# Stepwise changes to a minibinder for YyaC

The target was the spore protease YyaC from Eubacteriales.

Target sequence: MRPKSSDTVYYINPKGMRAVNRFCGTLQKLVKETGGSGRPIVFVCIGSDRVTGDSLGPLIGYKLNKSPFASRFIIYGTLEYPVHALNLDETIGHIKSTHPGALVIAIDASLGSPGHLGYVTLGKGSLRPGAGVDKDLAEIGDIFITGIVNVSGSMEQLLLQTTRLSVVMQMADFISSGILAAAKKPLLATAIYDEVWGIQDLHFSE

Starting minibinder: MLIITYNDDGSATFYYEEDDEYVTVTIVPPKNDDGDKPTVYVHKHGKKFSLLDQLDFVVYSLRKWRRYRRRQ

Predicted starting complex, target first:
């Protein structure tokens, strides 16, 4: 059997058949392949709300942070507290010191071919966020998730500014829903947060 | 739908409903207030919310409850 390429990139059309299930299954596969079972999981949602084409990460972080069923995940990058080029290095350092051994999943918007507009990509490996903004930006993540928010071209800044909010919102809804679906699976079960150990008694009933 | 109720006695109820199924987290502060360890009750109806969902909701609720208490 010939070994598979380590650079496999999975493309998912959010409008396709069983797209949420395919996203969830792909994410679980990648978590398993990166030795992530039982590790704390950190999502780094990269971008800002200054332009619509850069808001995908912060919107996903906002949705995950708002959800009562994502508390086991550690979320960096929201609308209120974004992770972007100016604070990326500091954020990487903080994650490494605060969450040693964590599996890091980086999320960002990207540009792509016209045939993949609105597609979501997943893969093993890091992202280099904000390419062309600061050439010293570090790569981040063990797993990447991107949303193709617009077509690639020579005028990247204009393309980000002209990106339709509806495209970004639909991708944010899809990615956050897929992550929440994956959270229901035992593979992504992580250690209970310290908050639970600060309880005198915990009673379950139906 | 998420409903959060903070009571005058320091307790709180966190209610989440989806598709006619629900989970409720009730947080009761310690009687003596010597420690900071509340008692937590989780009540659910239906099969939609796994044990992991319930534990996530407990952590979510505790974070909001502790933040609210600090503002008081």
């Amino acid at each position: 059997m010939r070994p598979k390429s380590s650079d496999t990139v999975y493309y998912i059309n959010p409008k396709g058949m069983r797209a949420v299930n395919r996203f969830c299954g792909t994410l679980q596969k990648l978590v398993k392949e990166t030795g992530g079972s039982g590790r704390p999981i950190v999502f780094v949602c990269i971008g800002s709300d200054r332009v619509t084409g850069d808001s995908l990460g912060p919107l996903i972080g906002y949705k995950l942070n708002k959800s009562p069923f994502a508390s086991r995940f550690i979320i960096y990058g929201t609308l209120e507290y974004p992770v972007h080029a100016l604070n990326l290095d500091e954020t990487i350092g903080h994650i490494k010191s605060t969450h040693p051994g964590a599996l890091v999943i980086a999320i960002d918007a990207s540009l792509g071919s016209p045939g993949h507009l609105g597609y979501v990509t997943l893969g093993k490996g890091s992202l280099r966020p904000g390419a062309g903004v600061d050439k010293d930006l570090a790569e981040i993540g063990d797993i990447f998730i991107t949303g193709i928010v617009n077509v690639s071209g020579s005028m990247e800044q204009l393309l980000l500014q002209t990106t339709r909010l509806s495209v970004v919102m639909q991708m944010a809804d899809f990615i956050s829903s897929g992550i929440l679906a994956a959270a229901k699976k035992p593979l992504l079960a992580t250690a209970i947060y310290d908050e639970v150990w600060g309880i005198q008694d915990l009673h379950f009933s139906e | 739908m998420l409903i959060i109720t903070y009571n005058d006695d320091g307790s709180a109820t966190f209610y989440y409903e989806e598709d006619d199924e629900y989970v409720t987290v009730t947080i009761v502060p310690p009687k003596n207030d010597d420690g900071d360890k509340p008692t937590v009750y989780v009540h659910k109806h239906g099969k939609k919310f796994s044990l992991l969902d319930q534990l996530d909701f407990v952590v979510y609720s505790l974070r909001k409850w502790r933040r609210y208490r600090r503002r008081q």

Every complex described here was modeled, and every binding outcome is a prediction drawn from those models rather than a measurement.

## The binder's helix

The first step combined F57L, L62F and R63I in the binder's helix. F57 had rested on target P68 and F69, with a backbone hydrogen bond to P68. L62 had touched target I199, and R63 had formed a salt bridge with target E195. The variant ranked lower than the starting design, which remained the baseline. It could not be placed reliably on the target, so the cause was unclear, though losing the aromatic ring at 57 may have contributed.

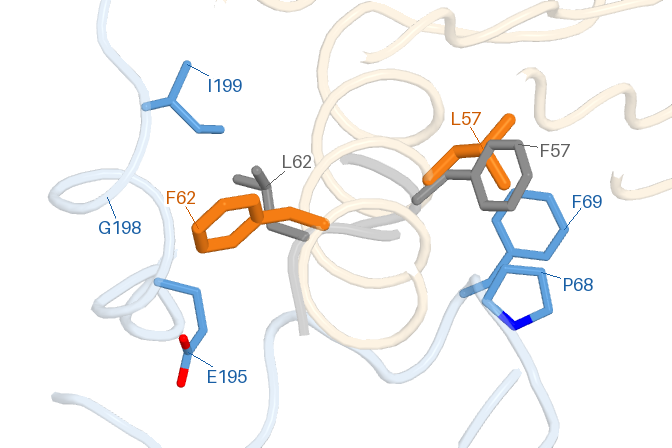
L62F and F57L near target P68, F69 and I199, with old side chains in gray, new ones in orange and target residues in blue. Dashes in these pictures mark polar contacts in a single prediction; the discussion ignores those that don't recur across predictions.

Next came Q54K, D56S and Y60F. Q54 had lain against target F204. D56 had touched target F69, hydrogen-bonded with S71 and R72, and formed a salt bridge with R72. Y60 had covered target S67 and P68, with a hydrogen bond to S71. This combination ranked below the baseline, and no dependable binding arrangement emerged. Serine lacks aspartate's charge and phenylalanine lacks tyrosine's hydroxyl, so weaker polar contacts with this target loop were a plausible cause.

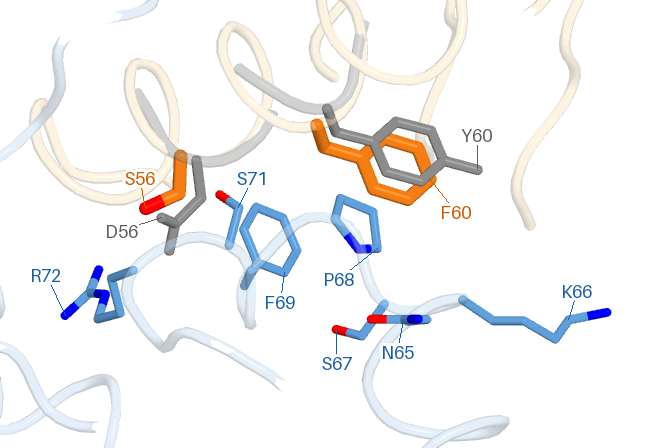
D56S and Y60F beside target S67, P68, F69, S71 and R72.

The third step introduced F49W, D53P and L62V. F49 and D53 had both touched target F69, D53 also formed a salt bridge with target K184, and L62 met target I199. The ranking hardly moved, and the baseline was kept. W49 and V62 preserved their predecessors' contacts, while P53 only grazed target F69, R72 and K184. The salt bridge therefore seemed dispensable, at least in this combination.

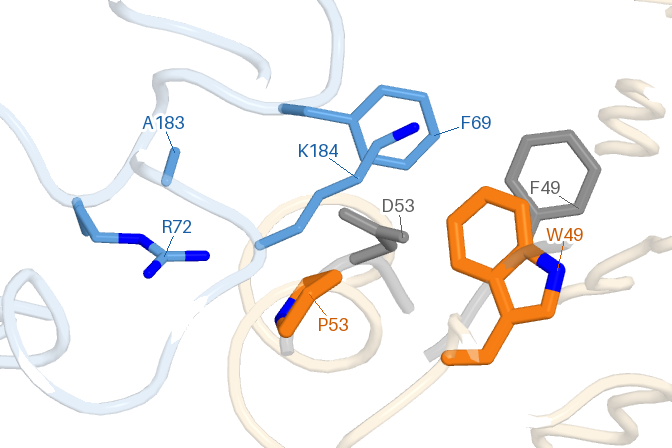
D53P and F49W near target F69, R72 and K184.

## The loop before the pairing strand

K37R changed a binder loop residue that had leaned on target G198, I199 and Q200. The variant ranked about level with the baseline and was not adopted. R37 still touched target Q200 and hydrogen-bonded to the backbone of I199, apparently an even trade between two long, positive side chains.

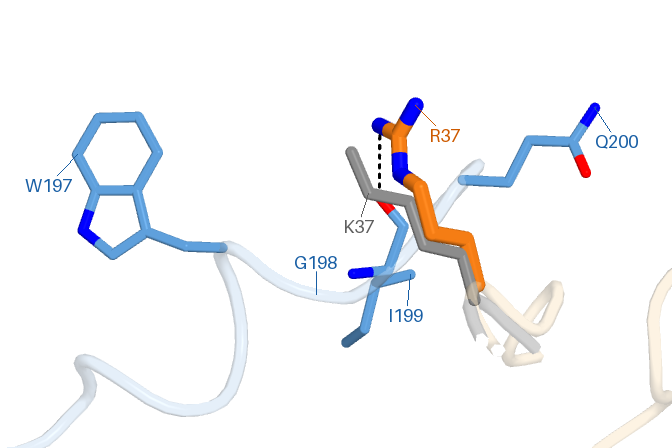
K37R alongside target G198, I199 and Q200.

Earlier in the binder chain, N32D replaced a loop residue with no lasting target contact. The ranking was essentially unchanged, so N32 stayed. D32 did not engage the target either, which probably explained the result. Elsewhere, binder D56 gained a contact with target Y193 while binder F57 lost its contact with target F69.

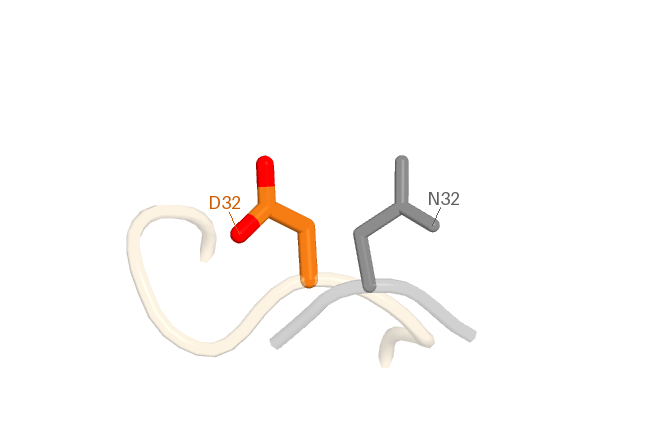
N32D, with no target residue near enough to be drawn.

## The pairing strand and the helix face

The sixth step joined Y41R and V42F, in the binder strand that paired with the target, to F57E in the helix. Y41 had touched target H203. V42 had made backbone hydrogen bonds with target H203 and S205 and contacted F204, while F57 sat on target P68 and F69. The result ranked far lower, with no convincing placement on the target. Crowding at 42 or a charge facing the nonpolar patch at 57 could have been responsible, but the effects could not be separated.

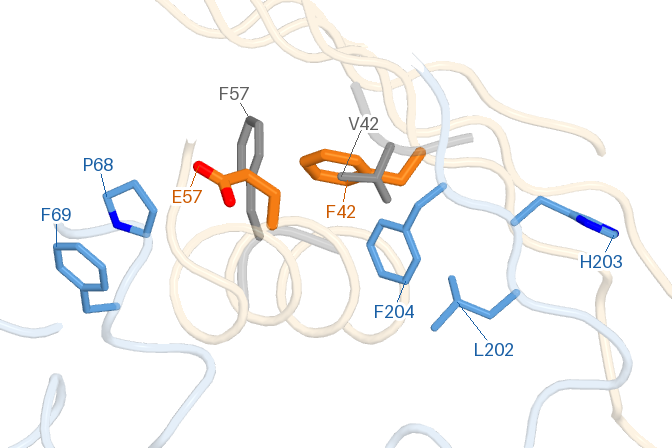
V42F and F57E with target P68, F69, H203 and F204.

L51M, D56E and R63N were then tried together. L51 had contacted target F204, D56 had engaged target F69, S71 and R72, and R63 had paired with target E195. This design fell far below the baseline, and its position on the target was uncertain. Glutamate kept the charge at 56 but held it farther out, which may have spoiled the fit, although this step alone could not show that.

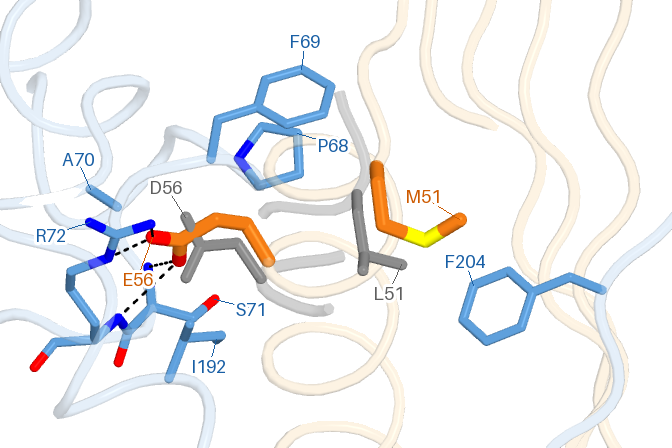
D56E and L51M near target F69, S71, R72 and F204.

D56Y, on its own, replaced the aspartate that had bonded with target S71 and R72. It ranked lower, and the model gave no trustworthy complex. A bulky, neutral ring could not form the salt bridge, suggesting that this site needed aspartate's charge, its compact size, or both.

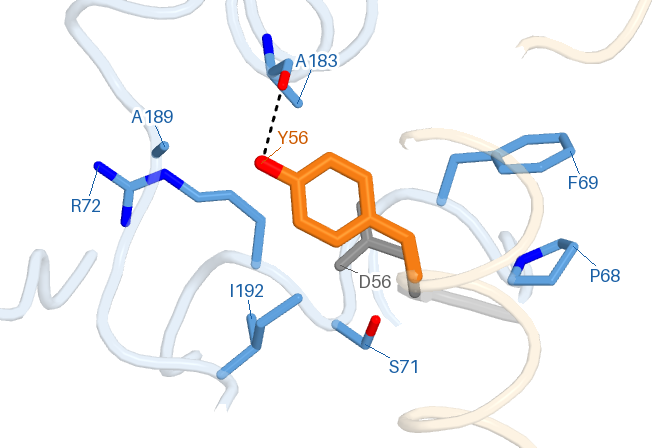
D56Y among target F69, S71, R72 and I192.

The ninth step made K44R, D53N and Y60L. K44 had a backbone hydrogen bond with target S205 and a salt bridge with E206. D53 had met target F69 and K184, and Y60 had contacted target S67, P68 and S71. The variant ranked far lower and had no well-defined binding position. Since an earlier combination had tolerated losing the charge at 53, suspicion fell more on the other substitutions, particularly the loss of the ring at 60.

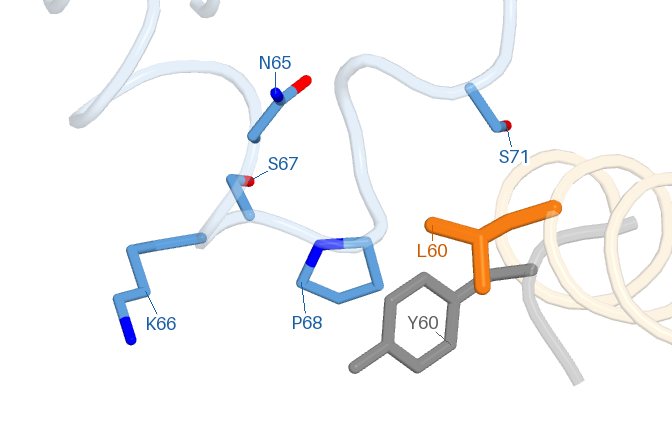
Y60L next to target S67, P68 and S71.

## The binder's sheet and neighboring helix positions

Y6F removed a hydroxyl from the binder's first strand, at a position with no regular target contact. It ranked much like the baseline and was set aside. F6 also made no steady contact, so the interface probably felt little of the change.

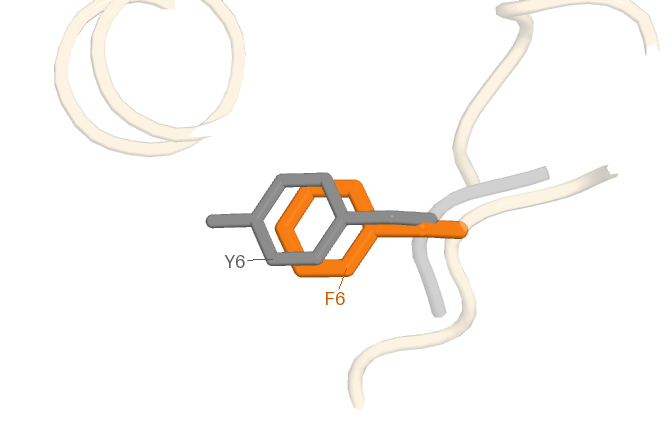
Y6F, with no target residue within drawing range.

K44F, D56P and F57L followed. The old residues had engaged target S205 and E206 (K44), F69, S71 and R72 (D56), and P68 and F69 (F57). The design ranked far below the baseline, and its contacts could not be read with confidence. The substitutions removed the charges facing target E206 and R72, and proline may also have distorted the helix.

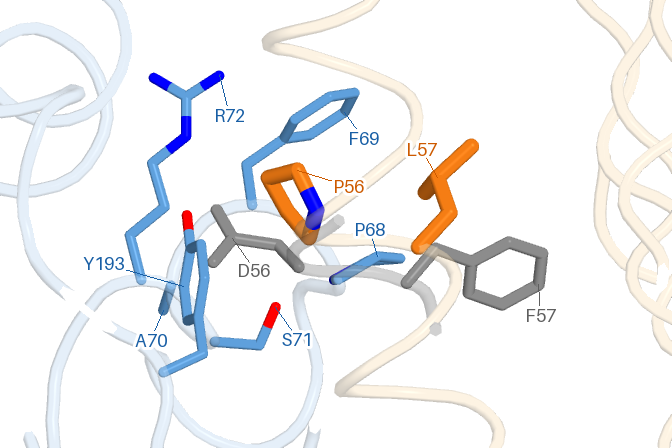
D56P and F57L near target P68, F69, S71 and R72.

V42P altered the strand residue that had touched target F204 and hydrogen-bonded with the backbone of H203 and S205. A lower ranking followed, with no reliable placement. Proline has no backbone amide hydrogen to donate, so it probably interrupted the pairing between binder and target strands.

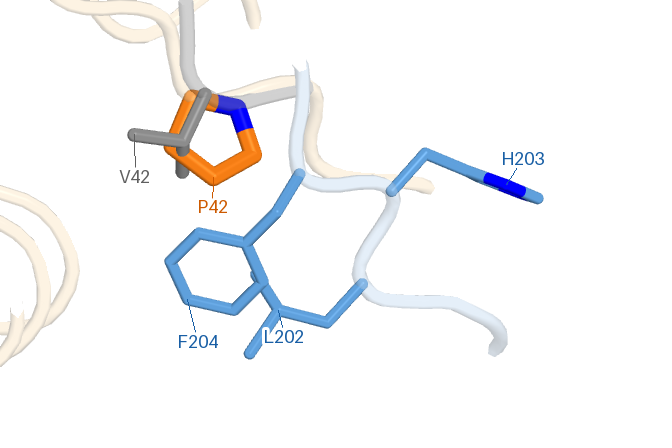
V42P opposite target L202, H203 and F204.

The next step brought T39Y, R63M and R66L. T39 had touched target D201, R63 had paired with target E195, and R66 had hydrogen-bonded to the backbone of target G198. The ranking held roughly steady, leaving the baseline in place. Y39 contacted target Q200 and D201, M63 lay against E195, and L66 had no consistent partner. Either the arginines' polar contacts mattered little, or the new packing offset their loss.

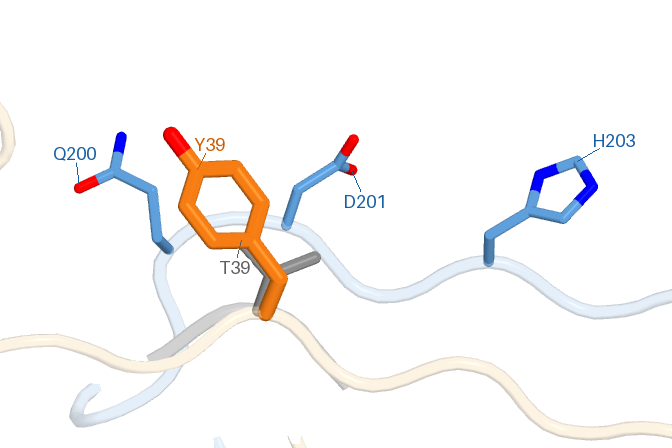
T39Y beside target Q200, D201 and H203.

T39S trimmed the same threonine, which had rested on target D201. It ranked on a par with the baseline and was not kept. S39 only brushed target Q200 and D201, suggesting that side-chain packing here contributed little.

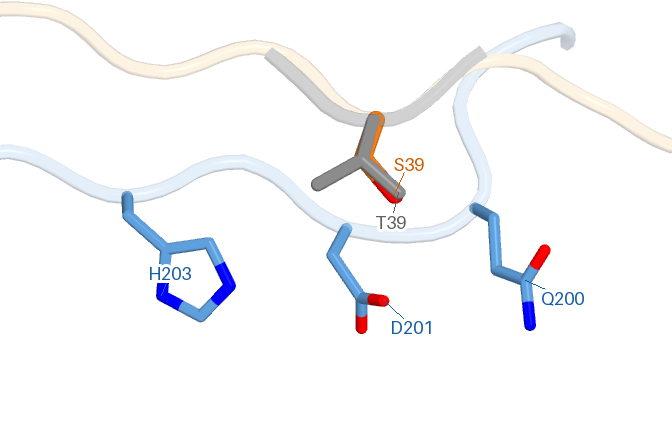
T39S beside target Q200, D201 and H203.

## The entry to the helix

S50P changed the loop residue just before the binder's helix, where serine had made no stable target contact. The variant ranked far higher and became the new baseline. P50 now lay against target K184. Beyond adding that contact, proline's restricted backbone may have steadied the start of the helix in an orientation that suited the target.

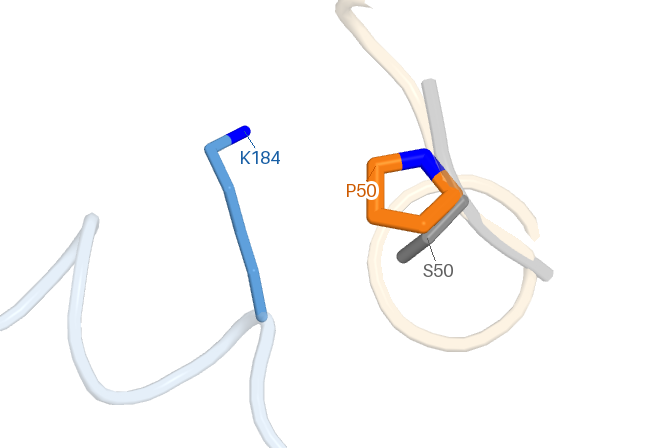
S50P next to target K184.

With P50 in place, the next step applied F49Y, D56S and Y60F. F49 had touched target F69, and Y60 had met target S67, P68 and S71. In this baseline, D56 engaged target F69 through R72 and also hydrogen-bonded to target Y193. The combination ranked far lower.

Y49 kept its contact. S56 hydrogen-bonded with target P68, F69 and S71 but lost R72 and Y193, and F60 kept its packing without the bond to S71. Binder V23 and P50 lost their contacts with target F69 and K184, respectively, and binder F57 lost its backbone bond to target P68. The altered polar network was the likely cause, consistent with the earlier step containing D56S and Y60F, though neither was tested alone.

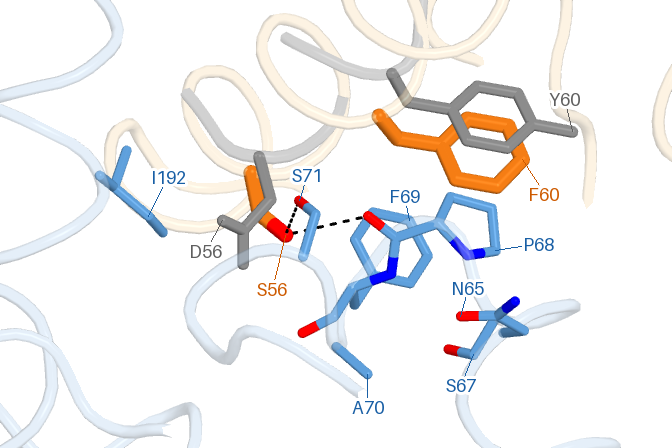
D56S and Y60F among target S67, P68, F69 and S71.

## The periphery and center of the interface

I3E, D20G and D33P changed the binder's first strand and two loop positions, none of which had steadily touched the target. This design ranked higher and became the baseline, with P50 retained. The new residues made no steady contacts either, although binder L52 gained one with target R72. The contacts did not clearly explain the gain. Altered loop conformations were one possibility, and no single substitution could be credited.

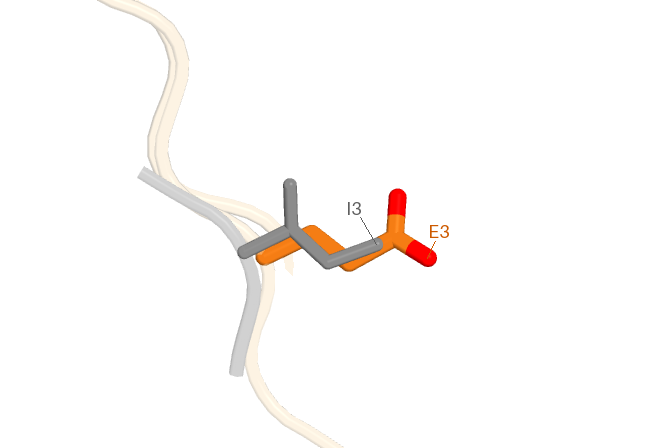
I3E, with no target residue close enough to appear.

D56E was applied alone to that baseline. D56 had nestled against target F69, S71 and R72, with a salt bridge to R72 and hydrogen bonds to S71, R72 and Y193. The variant ranked far lower and could not be positioned with confidence. Because the charge was unchanged, the likely problem was the extra methylene, which would have moved the carboxylate out of line with its partners.

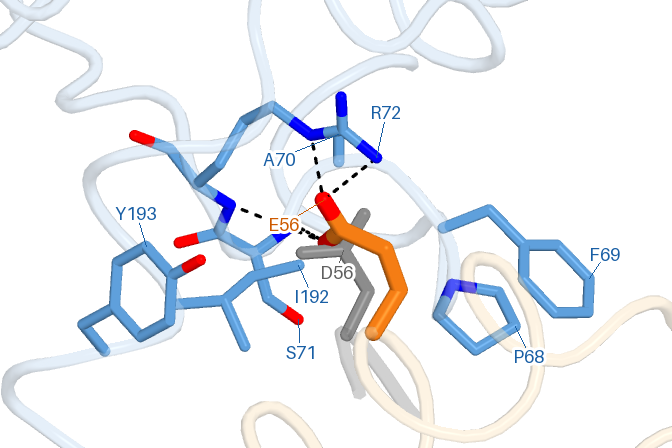
D56E among target F69, S71, R72 and Y193.

## The whole interface

The best design carried I3E, D20G, D33P and S50P. It ranked far higher than the start, and its interface was predicted with confidence.

Final minibinder: MLEITYNDDGSATFYYEEDGEYVTVTIVPPKNPDGDKPTVYVHKHGKKFPLLDQLDFVVYSLRKWRRYRRRQ

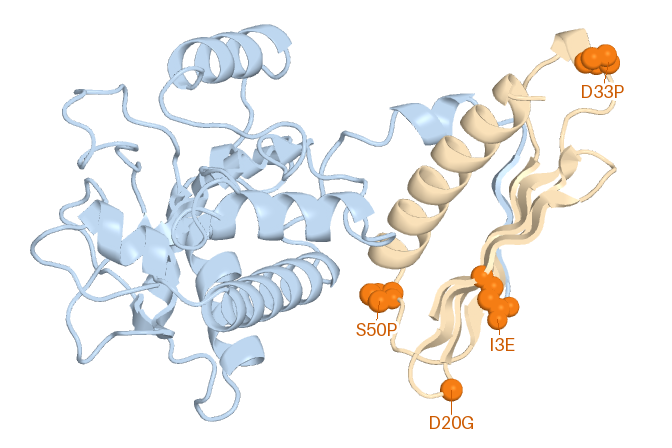
The final complex, with the target in pale blue, the binder in pale orange and side chains that differ from the start as orange spheres.

The predictions favored a binder that held YyaC with both a strand and a helix. Binder P38, V40, V42 and K44 paired through their backbones with target Q200 to S205, while the valines supplied compact nonpolar packing against target I199, L202 and F204. On the helix, the clearest preference was for a short, acidic side chain at 56, facing target S71, R72 and Y193. Aromatic F57 and Y60 beside target P68 also appeared worth keeping, although they were only changed in combinations. Proline was favored at 50, next to target K184, as was the set of E3, G20 and P33 outside the interface.

Binder positions 6, 32, 37 and 39 accepted the substitutions tried without benefit. The predictions argued against proline at 42 in the pairing strand, against the combinations that disturbed F57 or Y60, and against every tested replacement of D56, even by glutamate.